The target is a pentapeptide repeat-containing protein.

Target sequence: MDESQILAAYEAGERDFSKLELSNANFRGQNFTGASFTGADLRRADFSGATLIEVNFQEANLSEANFRSAVIRDADFSSCELSWANITWANGTGSRFVRAQMQVANFSGANLIDTDFSYSSLRGANLRGTNLRGAKFAGLRTIQDADFSGVKNLDEKTRTYLFAIAEGMHPFTKNVTKETLYQSKGS

Starting minibinder sequence: MTLQEILDSAKHLFEYFIKEAKKVKKVKDPEKKKRMKAFLINFAIHAVKFLINKYLDYLESKQ

Backbone model:
């Protein structure tokens, strides 16, 4: 199915787009609230500005996908490939990234309230300026080279845990990961 | 971005790539090694795209 067929099917009430080959698809600004893209190939798909509330992306390949300024509230990215994805300025409240591979993903400026990153890889991820209130980080595989500069509302227990496992330096911002977890105003 | 800043970024990204590639040499688990290689290939592709775009922007600023 191509982009126009997907859009027409969604408007007709279809919600199951699992396992489709949709690499490079242009879904900019579209609304797929409640849809399932489970196991889909969405490499380099453009979802910038899209409304994706409660979308199921489980096991999808979203490498290099663009979610800039998208609304991904309560979306499920569990077990996704999200390496190099752009999630900047997204509203990700309540979203799940459980067991996701998010190497070098860019979350800068995103709202990540109540997001679940448990058992995921954030190697080289950019989390600058994100809101992490209630975010879960249990059992992380790694945060090596991640950048947490300016994160908001990160509770003390979680910050201590992340600091203990932090190592390396972000390849693009050049910030040392452990240093990005210091409270700059608490010196 | 000045030409010198682009060159400094290229050096830093290349040094990062070499350091991470050396870690892959030490990995014995074939599935982990495969994932690490895939990461490095994608990193290299994006690093080159980043540098090319910065250089094209530099050229446009000089024309």
């Amino acid at each position: 199915m191509d982009e126009s067929q997907i859009l027409a099917a969604y408007e007709a009430g279809e919600r199951d787009f699992s396992k489709l080959e949709l690499s490079n698809a242009n879904f900019r600004g579209q609304n797929f609230t409640g849809a399932s893209f489970t196991g889909a190939d969405l490499r380099r798909a453009d979802f910038s500005g899209a409304t994706l509330i409660e979308v199921n992306f489980q096991e999808a390949n979203l490498s290099e996908a663009n979610f800039r300024s998208a609304v991904i509230r309560d979306a499920d990215f569990s077990s996704c490939e999200l390496s190099w994805a752009n999630i900047t300025w997204a509203n990700g409240t309540g979203s799940r990234f459980v067991r996701a591979q998010m190497q070098v993903a860019n979350f800068s400026g995103a709202n990540l309230i109540d997001t679940d990153f448990s058992y995921s890889s954030l190697r080289g991820a950019n989390l600058r300026g994100t809101n992490l209130r209630g975010a879960k980080f249990a059992g992380l595989r790694t945060i090596q080279d991640a950048d947490f500069s300016g994160v908001k509302n990160l509770d003390e227990k979680t910050r201590t845990y992340l600091f203990a496992i932090a190592e390396g330096m972000h390849p693009f911002t050049k910030n040392v990961t452990k240093e990005t977890l210091y409270q700059s105003k608490g010196s | 971005m000045t030409l010198q800043e682009i060159l400094d970024s290229a050096k830093h990204l290349f040094e990062y790539f070499i350091k991470e590639a050396k870690k892959v040499k030490k990995v014995k688990d074939p599935e982990k090694k495969k994932r690490m290689k895939a990461f490095l290939i994608n990193f290299a592709i994006h690093a080159v795209k980043f540098l090319i775009n910065k250089y094209l922007d530099y050229l446009e600023s000089k024309q």

All structures and binding effects described here are predicted by computation, not measured.

## Mutant 1: E20S + F43M + H46R

Should E20S + F43M + H46R be considered a downgrade from the starting binder?

Result: Yes, a predicted downgrade. The mutant removes a negative charge from helix 1, while on helix 2 it trades an aromatic ring for a flexible methionine and a histidine for a positive arginine. Neither version can be placed reliably on the target, so contacts cannot explain the decline. The starting sequence remains the working design.

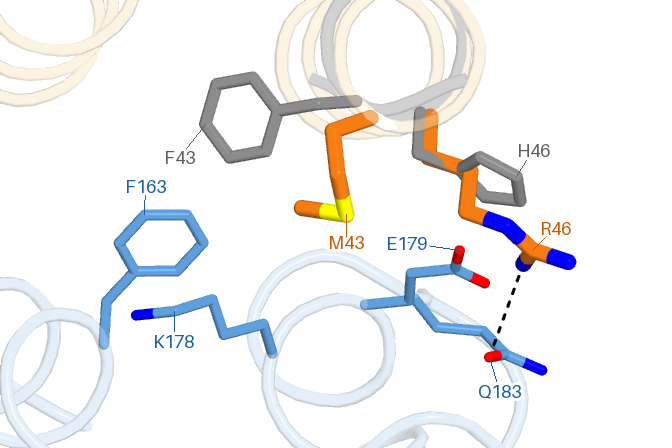
F43M and H46R near target F163, K178, E179 and Q183, with the old binder laid onto the new pose, old side chains in gray, new ones in orange and target residues in blue. Here and below, any dashes link polar atoms that lie close in one sampled model; only those that persist from model to model count as bonds in the text.

## Mutant 2: F39M

Could F39M weaken the interaction with the target?

Result: Yes, it is predicted to weaken it. A rigid aromatic side chain on helix 2 becomes a slimmer, more flexible one. With no dependable model of either complex, the cause stays open, and the substitution is dropped.

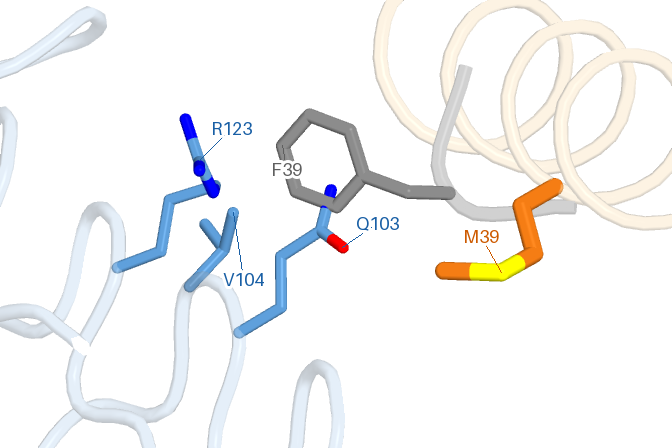
F39M with target Q103, V104 and R123.

## Mutant 3: H12N

Tighter or looser binding after H12N?

Result: Much tighter, by prediction. The binder now takes up a well-defined position on the target. Its N12, on helix 1, hydrogen bonds to the backbone of target F172 and rests against target K174. The compact amide of asparagine may fit this loop backbone better than a histidine ring does, although there are no reliable H12 contacts for comparison. H12N enters the working design.

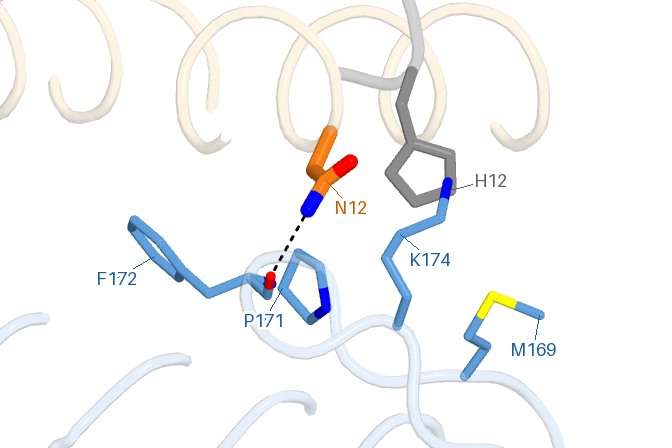
H12N with target M169, P171, F172 and K174.

## Mutant 4: K49R

Is K49R a step down from the working design?

Result: No, it is a large predicted step up. On helix 2, binder K49 forms a salt bridge with target E64 while lying near the like charge of target R44. Arginine keeps both relationships and also packs against E64. Its broad, flat guanidinium group probably gives the acid more surface to meet, so shape can matter even when charge is unchanged. K49R is carried forward.

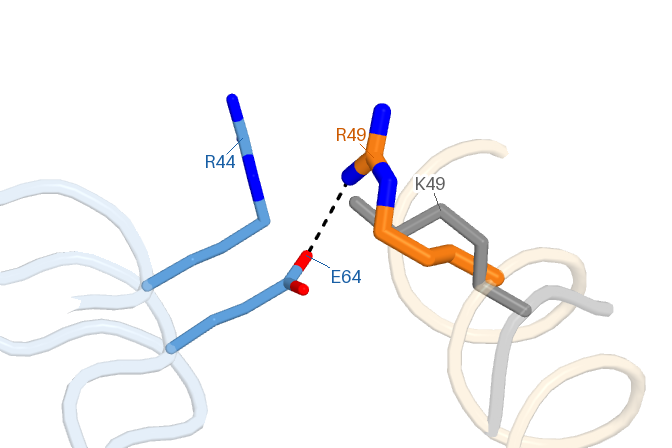
K49R with target R44 and E64.

## Mutant 5: M36E + H46K + E60K

Could M36E + H46K + E60K loosen the binder's hold?

Result: Unlikely; the modelled hold is stronger. All three positions lie on helix 2. Binder M36 has no lasting partner, whereas E36 forms a salt bridge with target R123. Binder K46 gives up the histidine's hydrogen bond to target E64 but still lies against target E64 and W84. Position 60 makes no steady contact before or after. The new salt bridge is a plausible contributor, but this mutant cannot separate the three effects. All three substitutions join the working design.

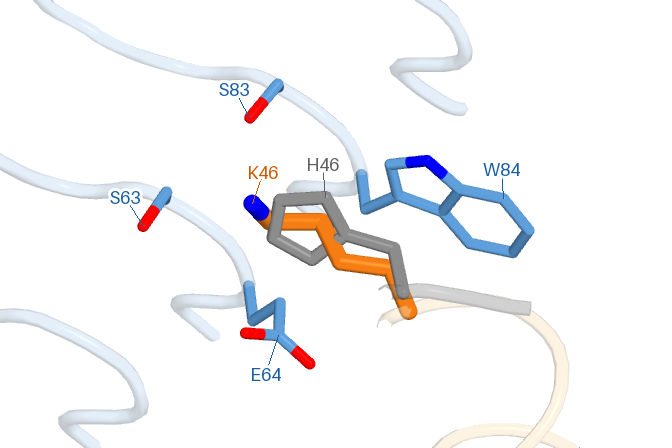
H46K with target S63, E64, S83 and W84.

## Mutant 6: Y16A + F43W + K46S

Is binding tighter or looser with Y16A + F43W + K46S?

Result: Far looser, as computed. In the working design, Y16 on helix 1 hydrogen bonds to target D145 and packs against it and target P171. Binder F43 sits against target W84, V104 and P171, and binder K46 against target E64 and W84. The mutant no longer settles into a reliable position. Shortening two contacting side chains while enlarging a third may both strip and crowd the interface, but no single substitution can be blamed. None is kept.

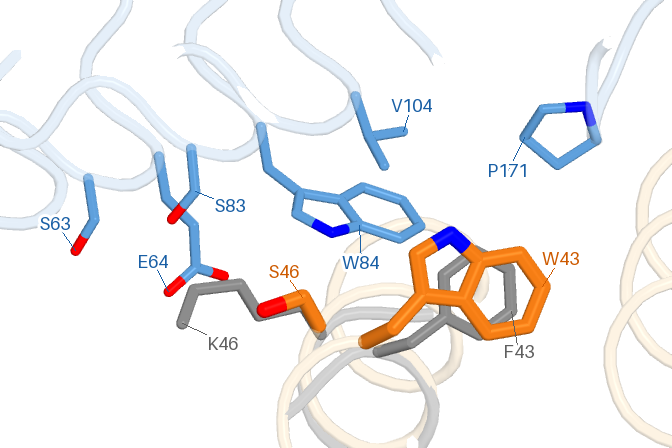
F43W and K46S with target S63, E64, S83, W84, V104 and P171, the mutant laid onto the earlier design's pose.

## Mutant 7: F39Q

Does F39Q count as a downgrade?

Result: Yes, a large one in the prediction. The ring of binder F39 lies against target Q103 and R123, and glutamine holds on to neither. Binder L13 also loses its contact with target P171, though binder K46 gains a hydrogen bond to target S83. Long polar side chains such as Q103 and R123 offer carbon chains and flat ends, which probably suit an aromatic face better than a flexible amide. F39 stays.

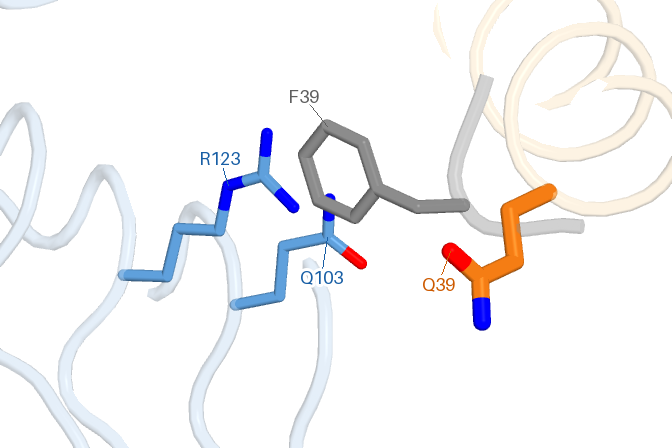
F39Q with target Q103 and R123.

## Mutant 8: E20Q

Might E20Q weaken the interaction?

Result: Unlikely; predicted binding stays similar. Binder E20, on helix 1, forms a salt bridge with target R123 but also sits near the negative target D145. Glutamine replaces the bridge with a hydrogen bond to R123 and removes the like-charge pairing. The lost attraction and the relieved repulsion may roughly cancel. The working design keeps E20.

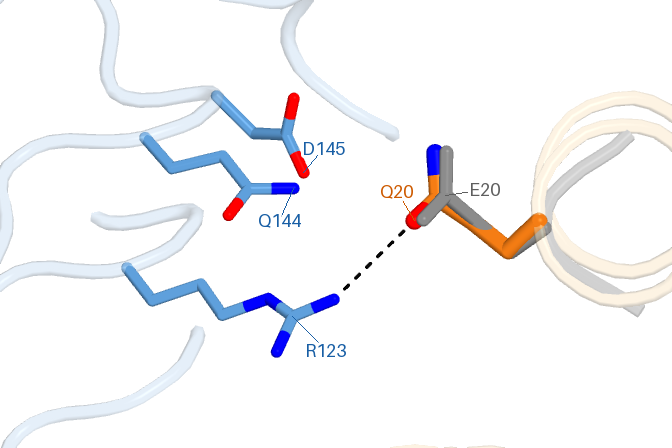
E20Q with target R123, Q144 and D145.

## Mutant 9: L13A + Y16H + E36F

Does L13A + Y16H + E36F tighten or loosen binding?

Result: It is predicted to loosen it greatly. Binder L13, on helix 1, touches target P171 and F172, while alanine reaches only F172. Histidine at binder position 16 still meets P171 but loses the tyrosine's hydrogen bond and packing with target D145. Binder F36 merely grazes target R123, where glutamate makes a salt bridge. Binder K46 gains a hydrogen bond to target S83, apparently too little to compensate. Any of the three losses could matter, and the mutant is set aside.

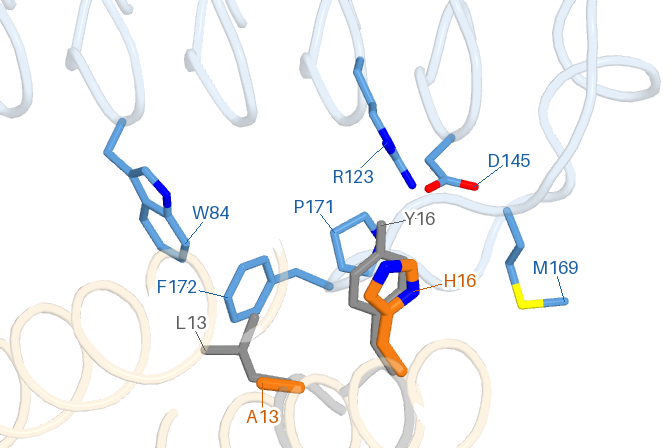
Y16H and L13A with target W84, R123, D145, M169, P171 and F172.

## Mutant 10: F39D

Should we regard F39D as a step backward?

Result: Yes, the computed setback is large. Aspartate might seem a natural partner for target R123, yet it makes no stable target contact, and the ring's packing against target Q103 and R123 is gone. The binder also loses the N12 hydrogen bond, the L13 contact with target P171 and the E36 salt bridge. Farther along helix 2, binder N53 picks up target R44 and E64, and binder D57 forms a salt bridge with R44. This suggests that the binder shifts when the ring is missing. F39 is retained.

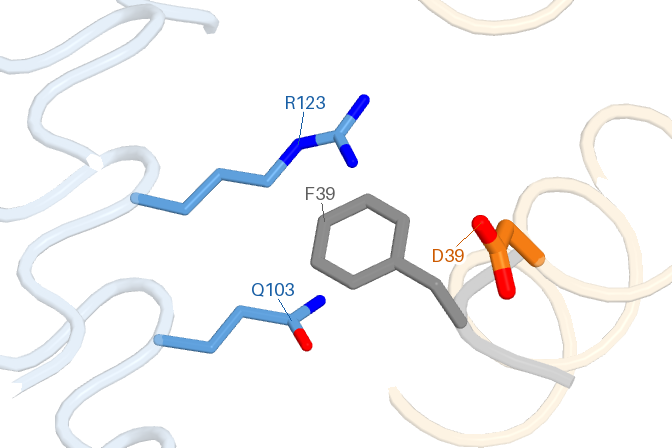
F39D with target Q103 and R123.

## Mutant 11: E20R

Could E20R cost the binder affinity?

Result: Probably not; affinity is expected to stay about the same. Reversing the charge removes the salt bridge and puts a positive group near target R123, but it also ends the like-charge pairing with target D145. Since acidic, neutral and basic side chains fare alike, charge at binder position 20 seems to contribute little overall. The working design is unchanged.

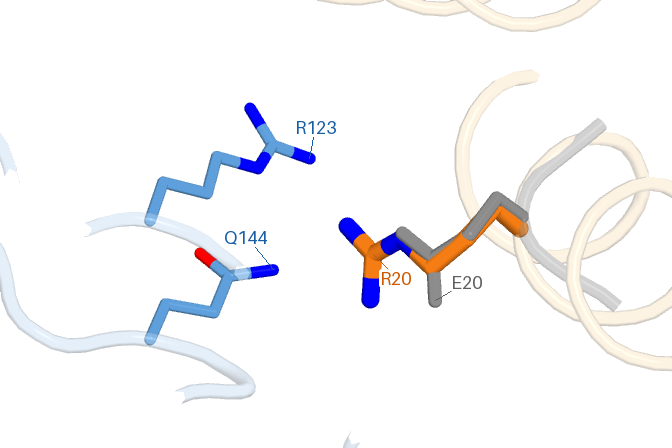
E20R with target R123 and Q144.

## Mutant 12: E36L

A firmer or a weaker grip after E36L?

Result: Weaker, in the model. Binder E36 pairs with the positive charge of target R123, whereas leucine only brushes that residue. A hydrophobic side chain apparently finds too little surface here to replace the salt bridge. E36 stays.

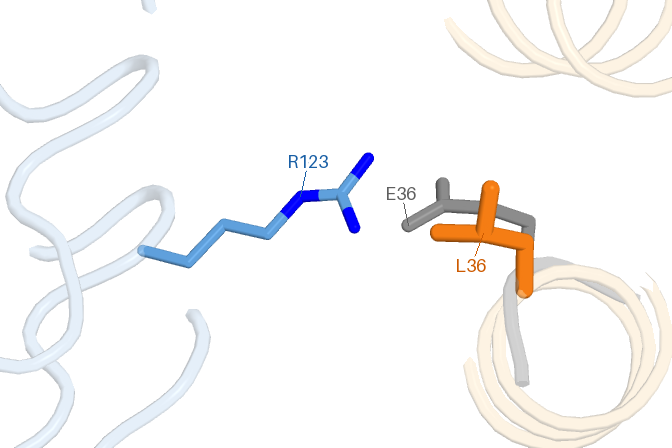
E36L with target R123.

## Mutant 13: E36K

Would E36K be a downgrade from the working design?

Result: Yes, it is predicted to be one. The salt bridge to target R123 disappears, and lysine finds no steady partner. Repulsion may play a part, but uncharged leucine also falls short, so losing the acid is the simpler explanation for both. The substitution is not adopted.

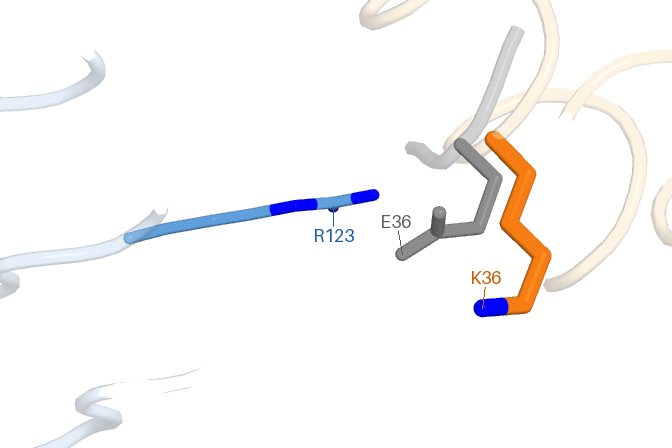
E36K with target R123.

## Mutant 14: R49K

Could R49K weaken the interaction?

Result: Yes, weaker binding is expected. Returning to lysine preserves the salt bridge with target E64 and the proximity to target R44, but loses the packing against E64. A hydrogen bond also appears between binder K46 and target S83. The reversal supports the idea that arginine offers a useful shape as well as a charge, and R49 remains.

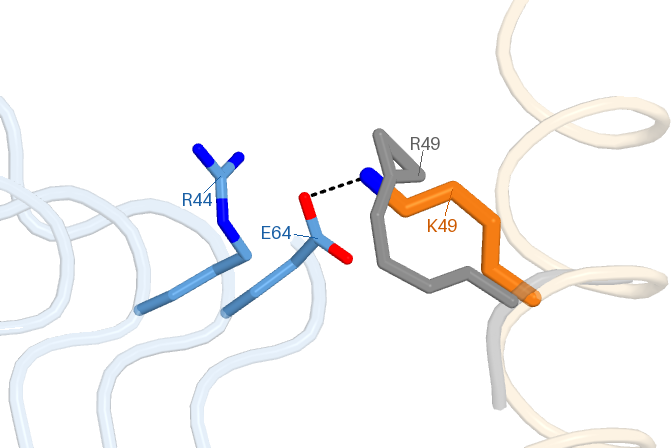
R49K with target R44 and E64.

## Mutant 15: N42Q

Tighter or looser binding with N42Q?

Result: Neither, really, according to the prediction. Binder N42, on helix 2, only skims target S83, and the longer glutamine makes no persistent contact. There seems to be little to lose in this exchange of amides. The working design keeps N42.

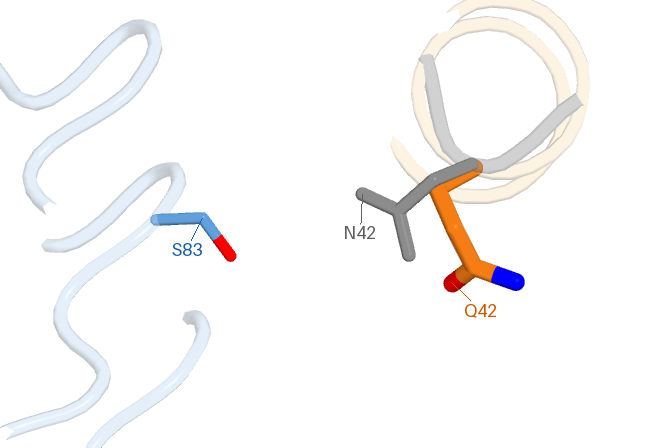
N42Q with target S83.

## Mutant 16: A47L

Does A47L amount to a downgrade?

Result: Yes, a computed downgrade. Both alanine and leucine at this helix 2 position sit against target W84, and the mutant adds a hydrogen bond from binder K46 to target S83. The contacts alone do not explain the decline, though leucine may be too bulky to fit comfortably beside the tryptophan. A47 is kept.

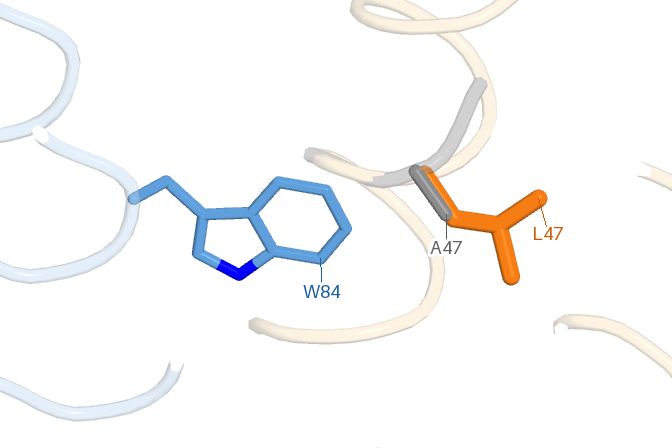
A47L with target W84.

## Which design comes out best?

The best design is mutant 5, which carries H12N + M36E + H46K + K49R + E60K relative to the start and is predicted to bind far better.

Final sequence: MTLQEILDSAKNLFEYFIKEAKKVKKVKDPEKKKREKAFLINFAIKAVRFLINKYLDYLKSKQ

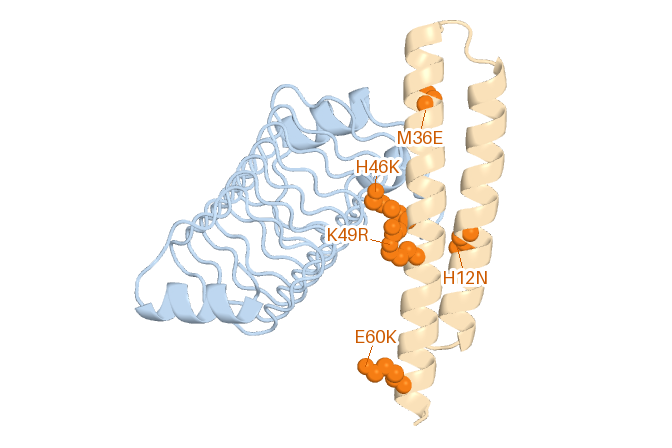
The whole final complex, with the target in pale blue, the binder in pale orange and the side chains that differ from the start as orange spheres.

## What does this target want from a binder?

The predictions favor a binder whose two helices cover the hydrophobic loop residues W84, V104, P171 and F172 of the target. Binder F43, A47 and F50 gather around W84, with F43 also reaching V104 and P171, and F50 reaching F172. From helix 1, S9 and L13 meet target F172, while L13 and Y16 meet target P171. Alanine is preferred to leucine at position 47. Binder L13, Y16 and F43 look worth preserving, although they change only in combined mutants. The case for F39, against target Q103 and R123, is more direct: methionine, glutamine and aspartate each lower predicted binding on their own.

Around this patch, the predictions favor well-matched polar groups on the binder: asparagine at 12 for the backbone of target F172, glutamate at 36 for target R123, and arginine rather than lysine at 49 for target E64. The modelled interface also has binder Y16 hydrogen bonding to target D145, binder E15 pairing with target K174, and binder K46 lying against target E64 and W84, though none of these is tested alone. Binder positions 20 and 42 tolerate the single substitutions tried.

The predictions argue against removing the ring at 39, giving up the acid at 36 or adding bulk at 47. They also caution against judging a mutant by a new hydrogen bond, since the one from binder K46 to target S83 appears repeatedly in mutants expected to bind less well.